The target was pentatricopeptide repeat-containing protein At5g27270-like isoform X1 from Actinidia eriantha.

Target sequence: MLQAGKLRDAANIYECMLSSGVLPSFQTYSIVISVYGQGRNLNKAVEIFNMARSTGVSLDEKAYSNLICCYGKDGKGHEASHMFGKMQEEGMKPGKVSYNIMLNVYATAGLYGEATELFLSHGER

Starting nanobody binder, numbered sequentially along the chain: EVQLVESGGGLVQAGGSLRLSCVASGIIISRSSMAWYRQPPGNERDWVATIFRERIDYADSVKGRFTVSRDNAKNTLYLQMNSLEPEDTATYYCWDKIRFIWGQGTLVTVSS

Computed backbone of the complex, before any changes:
Amino acid sequence: MLQAGKLRDAANIYECMLSSGVLPSFQTYSIVISVYGQGRNLNKAVEIFNMARSTGVSLDEKAYSNLICCYGKDGKGHEASHMFGKMQEEGMKPGKVSYNIMLNVYATAGLYGEATELFLSHGER
Amino acid sequence: EVQLVESGGGLVQAGGSLRLSCVASGIIISRSSMAWYRQPPGNERDWVATIFRERIDYADSVKGRFTVSRDNAKNTLYLQMNSLEPEDTATYYCWDKIRFIWGQGTLVTVSS
């Protein structure tokens, strides 16, 4: 609960940095994307994600995972799948948490065949 | 060593047709959920269609104009594109939704 107020403050600081001409670090981008993703503000999270990528910044697995989860809750399972692939293209090795998020996204979207095949491919680890 | 190789892109007049192919190696297409995505110039990749077993799903923007099929003997996925519009101009990608693997893409340009 108190953490939500600090996360909102991080987003306000980010906006202040941009208005002052200060370029955000990869850590700042990752934190802010996570804040908006956890707050279910998909449009803003995606906007910031695209801005970070256009500047060549590499984001961490937590930022991707929060965005994937947000896409899934917004009914955008195909976009979530694409984002998971982007995480791998960046050279990340998704952990069990990220695979479990993707399993839930497929299952929630009614893509039960995909969820089953994903589980069989990675859940046997 | 999974590879997806797209082909069949090119320049076409509005109203025309193209058929794209995606030849796969290292996977069996009939056992996976396969998709087509497209990336318009300067934009992110957008989902076009998915095929998994008997289920075929299309994005609203392409329904009635695009048809996905596969030839299991050739391990090849197809995208038949009819009634092409300039808005269909994009690089088209084949995607394995289970292994999260992209092909290299094939460019389709639709001129007005």

All structures and outcomes described here were computed, and none was confirmed by experiment.

## Step 1: F52M

F52M replaced the binder's Phe52, in CDR2, which lay against target Gly113, Glu114 and Glu117. Predicted engagement of the target waned. The variant could not be placed reliably, perhaps because flexible methionine covered this stretch of helix less well than a flat ring.

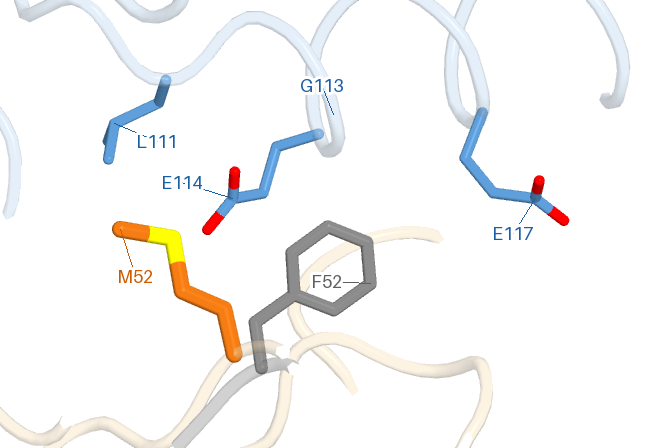
F52M beside target Leu111, Gly113, Glu114 and Glu117, with the old side chain gray, the new one orange and target residues blue. The close-ups each come from a single predicted structure, whose polar contacts are dashed; some don't hold up in repeat predictions, and the text doesn't count them.

## Step 2: I98A

I98A shortened Ile98 in CDR3, which rested on target Glu114 and Glu117. The modelled interaction lost strength against the incumbent, still the starting design. No dependable complex emerged; alanine was probably too small to cover the glutamates' nonpolar stems.

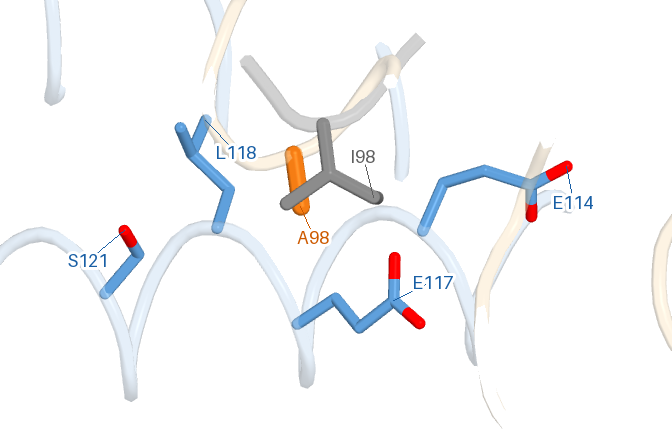
I98A beside target Glu114, Glu117, Leu118 and Ser121.

## Step 3: F100W

F100W enlarged Phe100 in CDR3, which nestled among target Phe84, Tyr99, Met102, Tyr106 and Leu118. The prediction pointed to a loss in affinity. The binding geometry was left uncertain, but the larger indole may have fitted this hydrophobic pocket poorly.

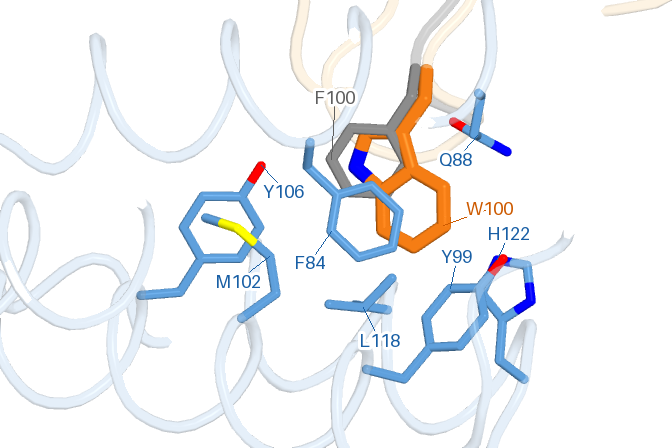
F100W laid onto the earlier design's pose, among target Phe84, Tyr99, Met102, Tyr106 and Leu118.

## Step 4: I98D

I98D put an acid in place of the binder's Ile98, which contacted target Glu114 and Glu117. With this change, computed affinity fell. The variant had no well-defined placement, plausibly because aspartate removed nonpolar contact and repelled both glutamates.

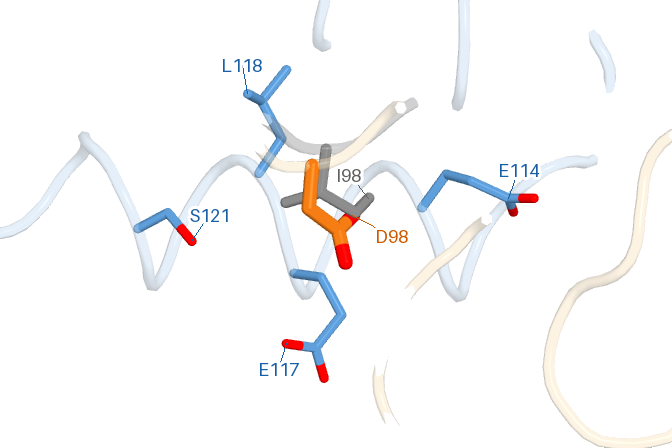
I98D laid onto the earlier design's pose, near target Glu114, Glu117, Leu118 and Ser121.

## Step 5: F52K

F52K placed a positive charge where the binder's Phe52 met target Gly113, Glu114 and Glu117. The predicted effect on binding was a decrease. New contacts could not be assigned reliably; any attraction to the glutamates apparently failed to compensate for the missing ring.

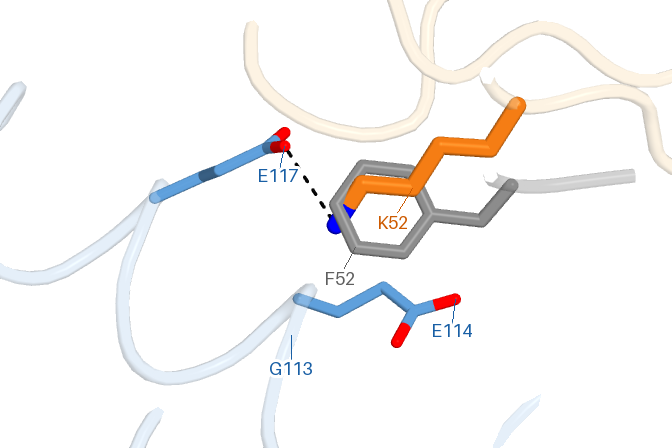
F52K beside target Gly113, Glu114 and Glu117.

## Step 6: F52N

F52N exchanged the same binder ring, over target Gly113, Glu114 and Glu117, for a small amide. The expected strength of binding shrank. The complex was poorly defined, and asparagine probably offered too little surface to cover the helix at the glycine.

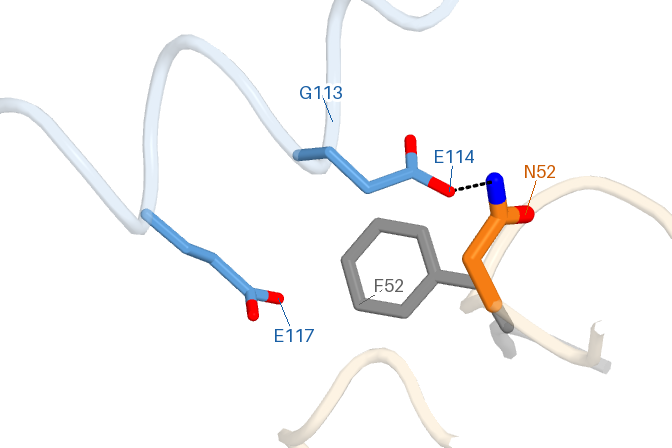
F52N beside target Gly113, Glu114 and Glu117.

## Step 7: F52Y

F52Y added a hydroxyl to the binder ring lying on target Gly113, Glu114 and Glu117. Predicted engagement persisted essentially unchanged, and the starting design remained the incumbent. Tyr52 lay against Gly113 and Glu117 and hydrogen-bonded to the latter. Its tolerance suggested that the aromatic ring mattered, while the extra bond brought no evident net benefit.

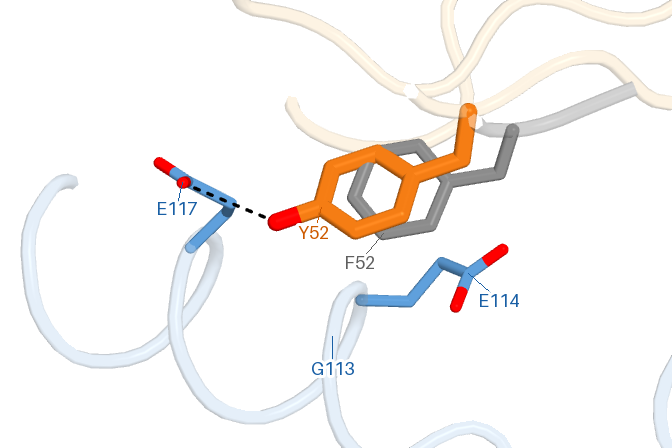
F52Y beside target Gly113, Glu114 and Glu117.

## Step 8: I56L

I56L altered Ile56, a CDR2 residue with no persistent target contact. The modelled interaction gained strength over the incumbent, and the change was carried forward. Leu56 made no persistent contact either, so the contacts did not explain the gain.

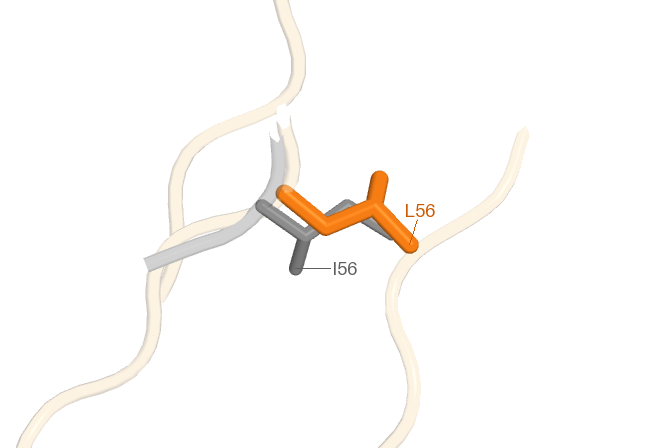
I56L, with no target residue near enough to be drawn.

## Step 9: K97N

K97N replaced Lys97 in CDR3, which in the incumbent formed a salt bridge with target Glu114 and hydrogen-bonded through its backbone to target Tyr106. The prediction indicated a gain in affinity, and K97N joined I56L in the incumbent. Asn97 kept the backbone bond and traded the salt bridge for a hydrogen bond to target Ser81, while the backbone of binder Phe100 gained one to target Gln88. The shorter, neutral side chain may have let CDR3 settle more favorably.

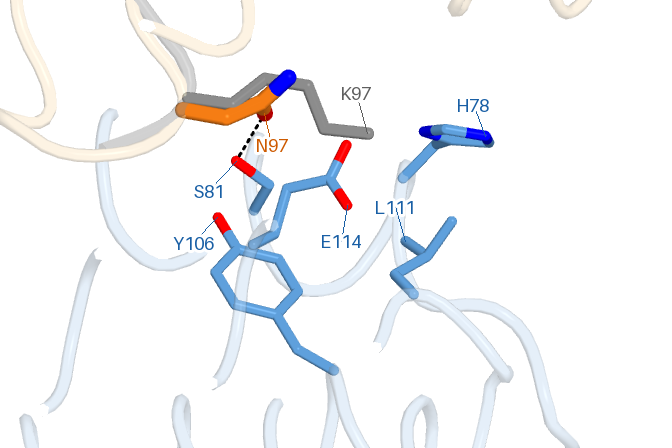
K97N among target His78, Ser81, Tyr106, Leu111 and Glu114.

## Step 10: N97D

N97D converted the binder's Asn97, bonded to target Ser81 and Tyr106, into an acid of similar shape. Computed affinity fell sharply. Asp97 retained both bonds, but binder Ser33 lost its hydrogen bond to target Glu114, and binder Arg45 and Phe100 lost contact with target His82 and Tyr106, respectively. A negative charge near Glu114 probably unsettled the wider interface.

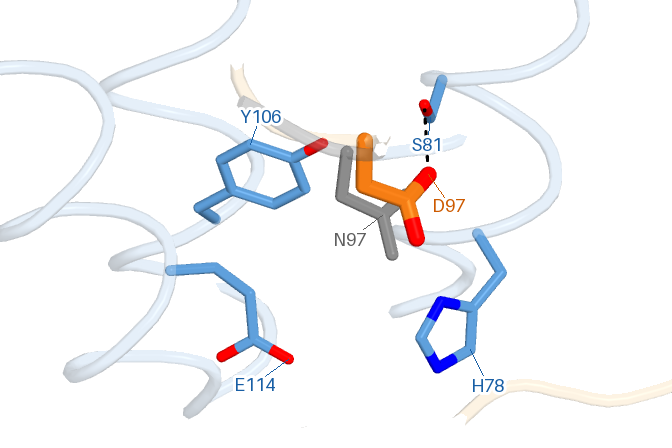
N97D among target His78, Ser81, Tyr106 and Glu114.

## Step 11: F100L

F100L removed the ring of binder Phe100, which touched target Phe84, Tyr99, Met102, Tyr106 and Leu118. The result was a decrease in predicted binding. Leu100 kept the backbone bond to target Gln88 but no longer reached Met102 or Tyr106. Binder Trp95 and Asn97 lost their bonds to target Ser81, although binder Tyr37 and Asn97 gained contacts with target His78 and Tyr106, respectively. Leucine seemingly underfilled the pocket.

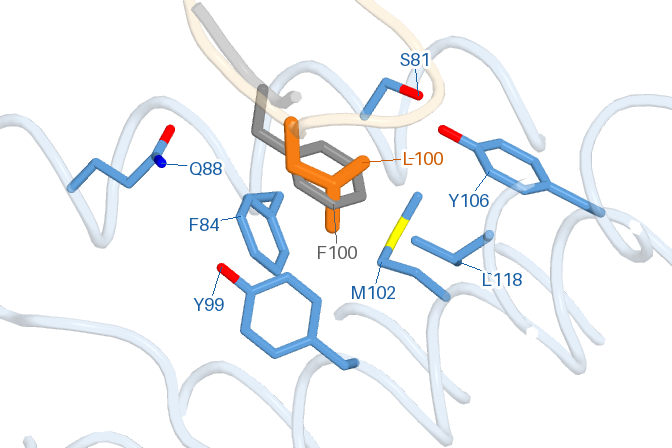
F100L among target Phe84, Tyr99, Met102, Tyr106 and Leu118.

## Step 12: R55Q

R55Q neutralized Arg55 in CDR2, which formed a salt bridge with target Glu114. The expected strength of binding shrank greatly. Gln55 found no lasting partner on the target, suggesting that the charge pair was an important anchor.

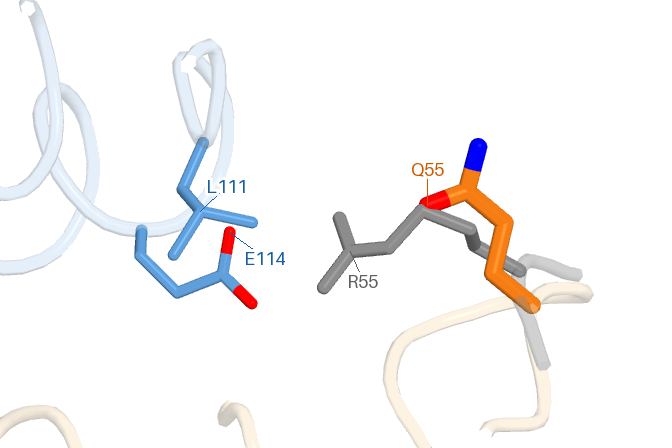
R55Q near target Leu111 and Glu114.

## Step 13: F100W

F100W was repeated in the binder carrying I56L and K97N, where Phe100 occupied the hydrophobic pocket and bonded through its backbone to target Gln88. Predicted engagement waned. Trp100 contacted target Phe84, Gln88, Tyr99, Met102 and Leu118, but lost the backbone bond and exchanged its packing against target Tyr106 for a hydrogen bond. The bulkier ring probably shifted the loop.

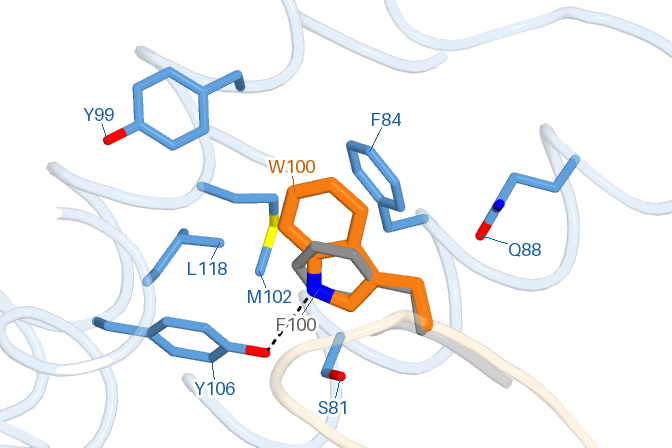
F100W among target Phe84, Gln88, Tyr99, Met102, Tyr106 and Leu118.

## Step 14: F100Y

F100Y added a hydroxyl to binder Phe100 in the same target pocket. The modelled interaction lost strength against the incumbent. Tyr100 touched target Phe84, Gly85 and Leu118 and hydrogen-bonded to Tyr106, but gave up Tyr99, Met102 and Gln88. Binder Thr50 and Asp57 gained bonds to target His78, while binder Trp95 lost its bond to target Ser81. Accommodating the hydroxyl may have drawn the ring away from its nonpolar partners.

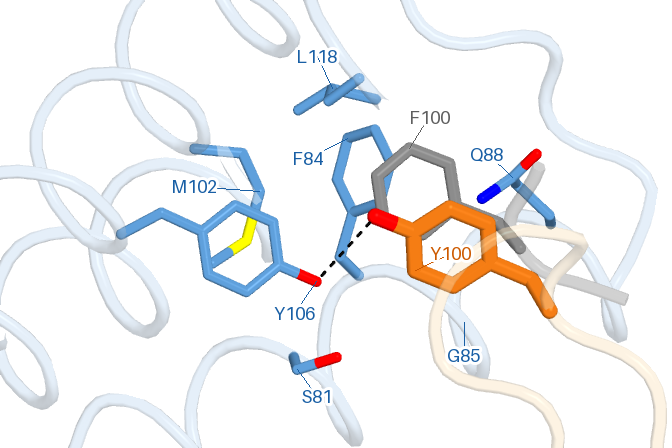
F100Y among target Phe84, Gly85, Met102, Tyr106 and Leu118.

## Step 15: R31K

R31K altered Arg31 in CDR1, which only grazed target Glu117. The prediction showed no real difference in affinity, and the incumbent was retained. Lys31 made equally marginal contact, consistent with a peripheral position where either positive residue served.

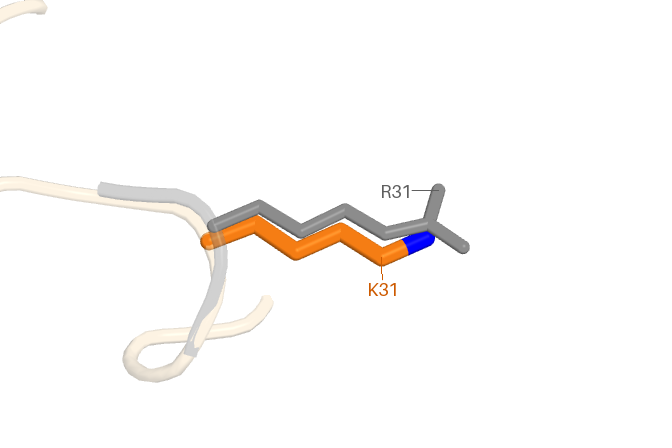
R31K, with no target residue near enough to be drawn.

## Step 16: S33R

S33R lengthened Ser33 in CDR1, which sat against target Glu114 and hydrogen-bonded to it. Computed affinity fell steeply. No trustworthy arrangement of the complex was obtained. Despite its complementary charge, arginine was probably too large for the space that serine occupied.

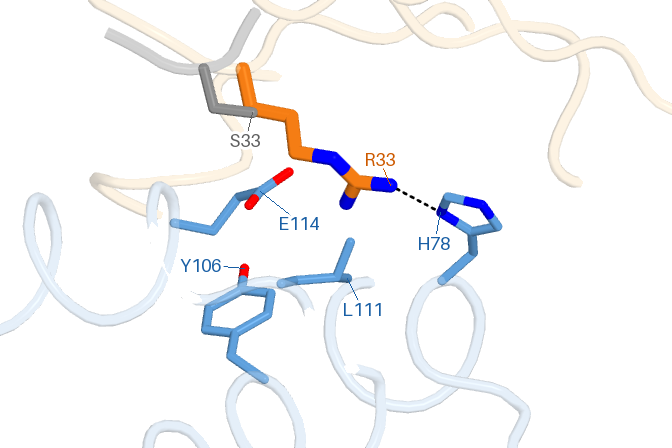
S33R among target His78, Tyr106, Leu111 and Glu114.

## Step 17: W95Y

W95Y replaced Trp95 in CDR3, which hydrogen-bonded to target Ser81 and rested on target Gly85. The result was a large increase in predicted binding, and the change was kept. Tyr95 lay against both residues and bonded to both the side chain and the backbone of Ser81. The backbone of binder Arg99 gained a bond to target Gln88, and binder Trp102 gained one to the backbone of Gly85. The smaller ring probably let CDR3 sit closer to this helix.

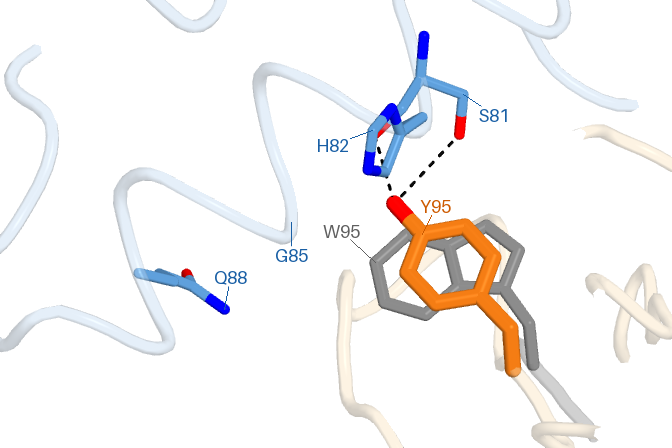
W95Y beside target Ser81, His82, Gly85 and Gln88.

## Final design and target preferences

The best design combined I56L, K97N and W95Y. Its interface was modelled with confidence, and it was predicted to bind far better than the starting nanobody.

Final sequence: EVQLVESGGGLVQAGGSLRLSCVASGIIISRSSMAWYRQPPGNERDWVATIFRERLDYADSVKGRFTVSRDNAKNTLYLQMNSLEPEDTATYYCYDNIRFIWGQGTLVTVSS

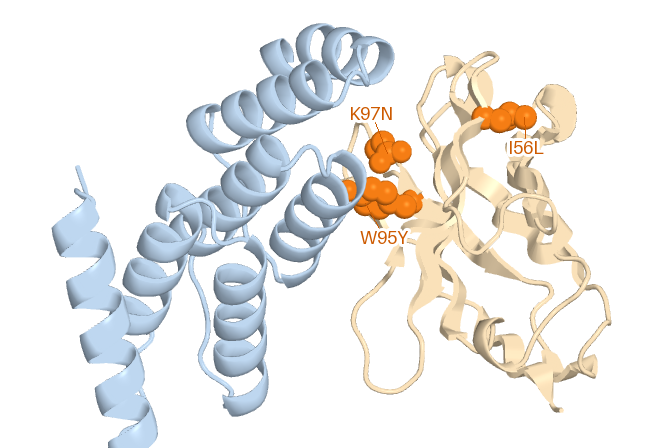
The final complex, with the target pale blue, the binder pale orange and side chains that differ from the start as orange spheres.

The predictions favored a binder whose CDR3 fitted the target helices closely. Position 100 was best served by phenylalanine in the pocket formed by target Phe84, Tyr99, Met102, Tyr106 and Leu118, while binder Tyr95 and a neutral Asn97 supplied hydrogen bonds to target Ser81. Binder framework residues Tyr37, Glu44, Arg45, Trp47 and Trp102 also contacted the target between His78 and Glu89, but were never varied.

Around the target's acidic Glu114 and Glu117, the predictions favored a binder with positive Arg55, small Ser33, nonpolar Ile98 and phenylalanine or tyrosine at position 52. Leucine was preferred at binder position 56 for reasons that remained unclear. The predictions argued against acids at binder positions 97 and 98, alanine at 98, a nonaromatic residue at 52, loss of the charge at 55, a bulky arginine at 33, and a smaller, larger or more polar side chain at 100.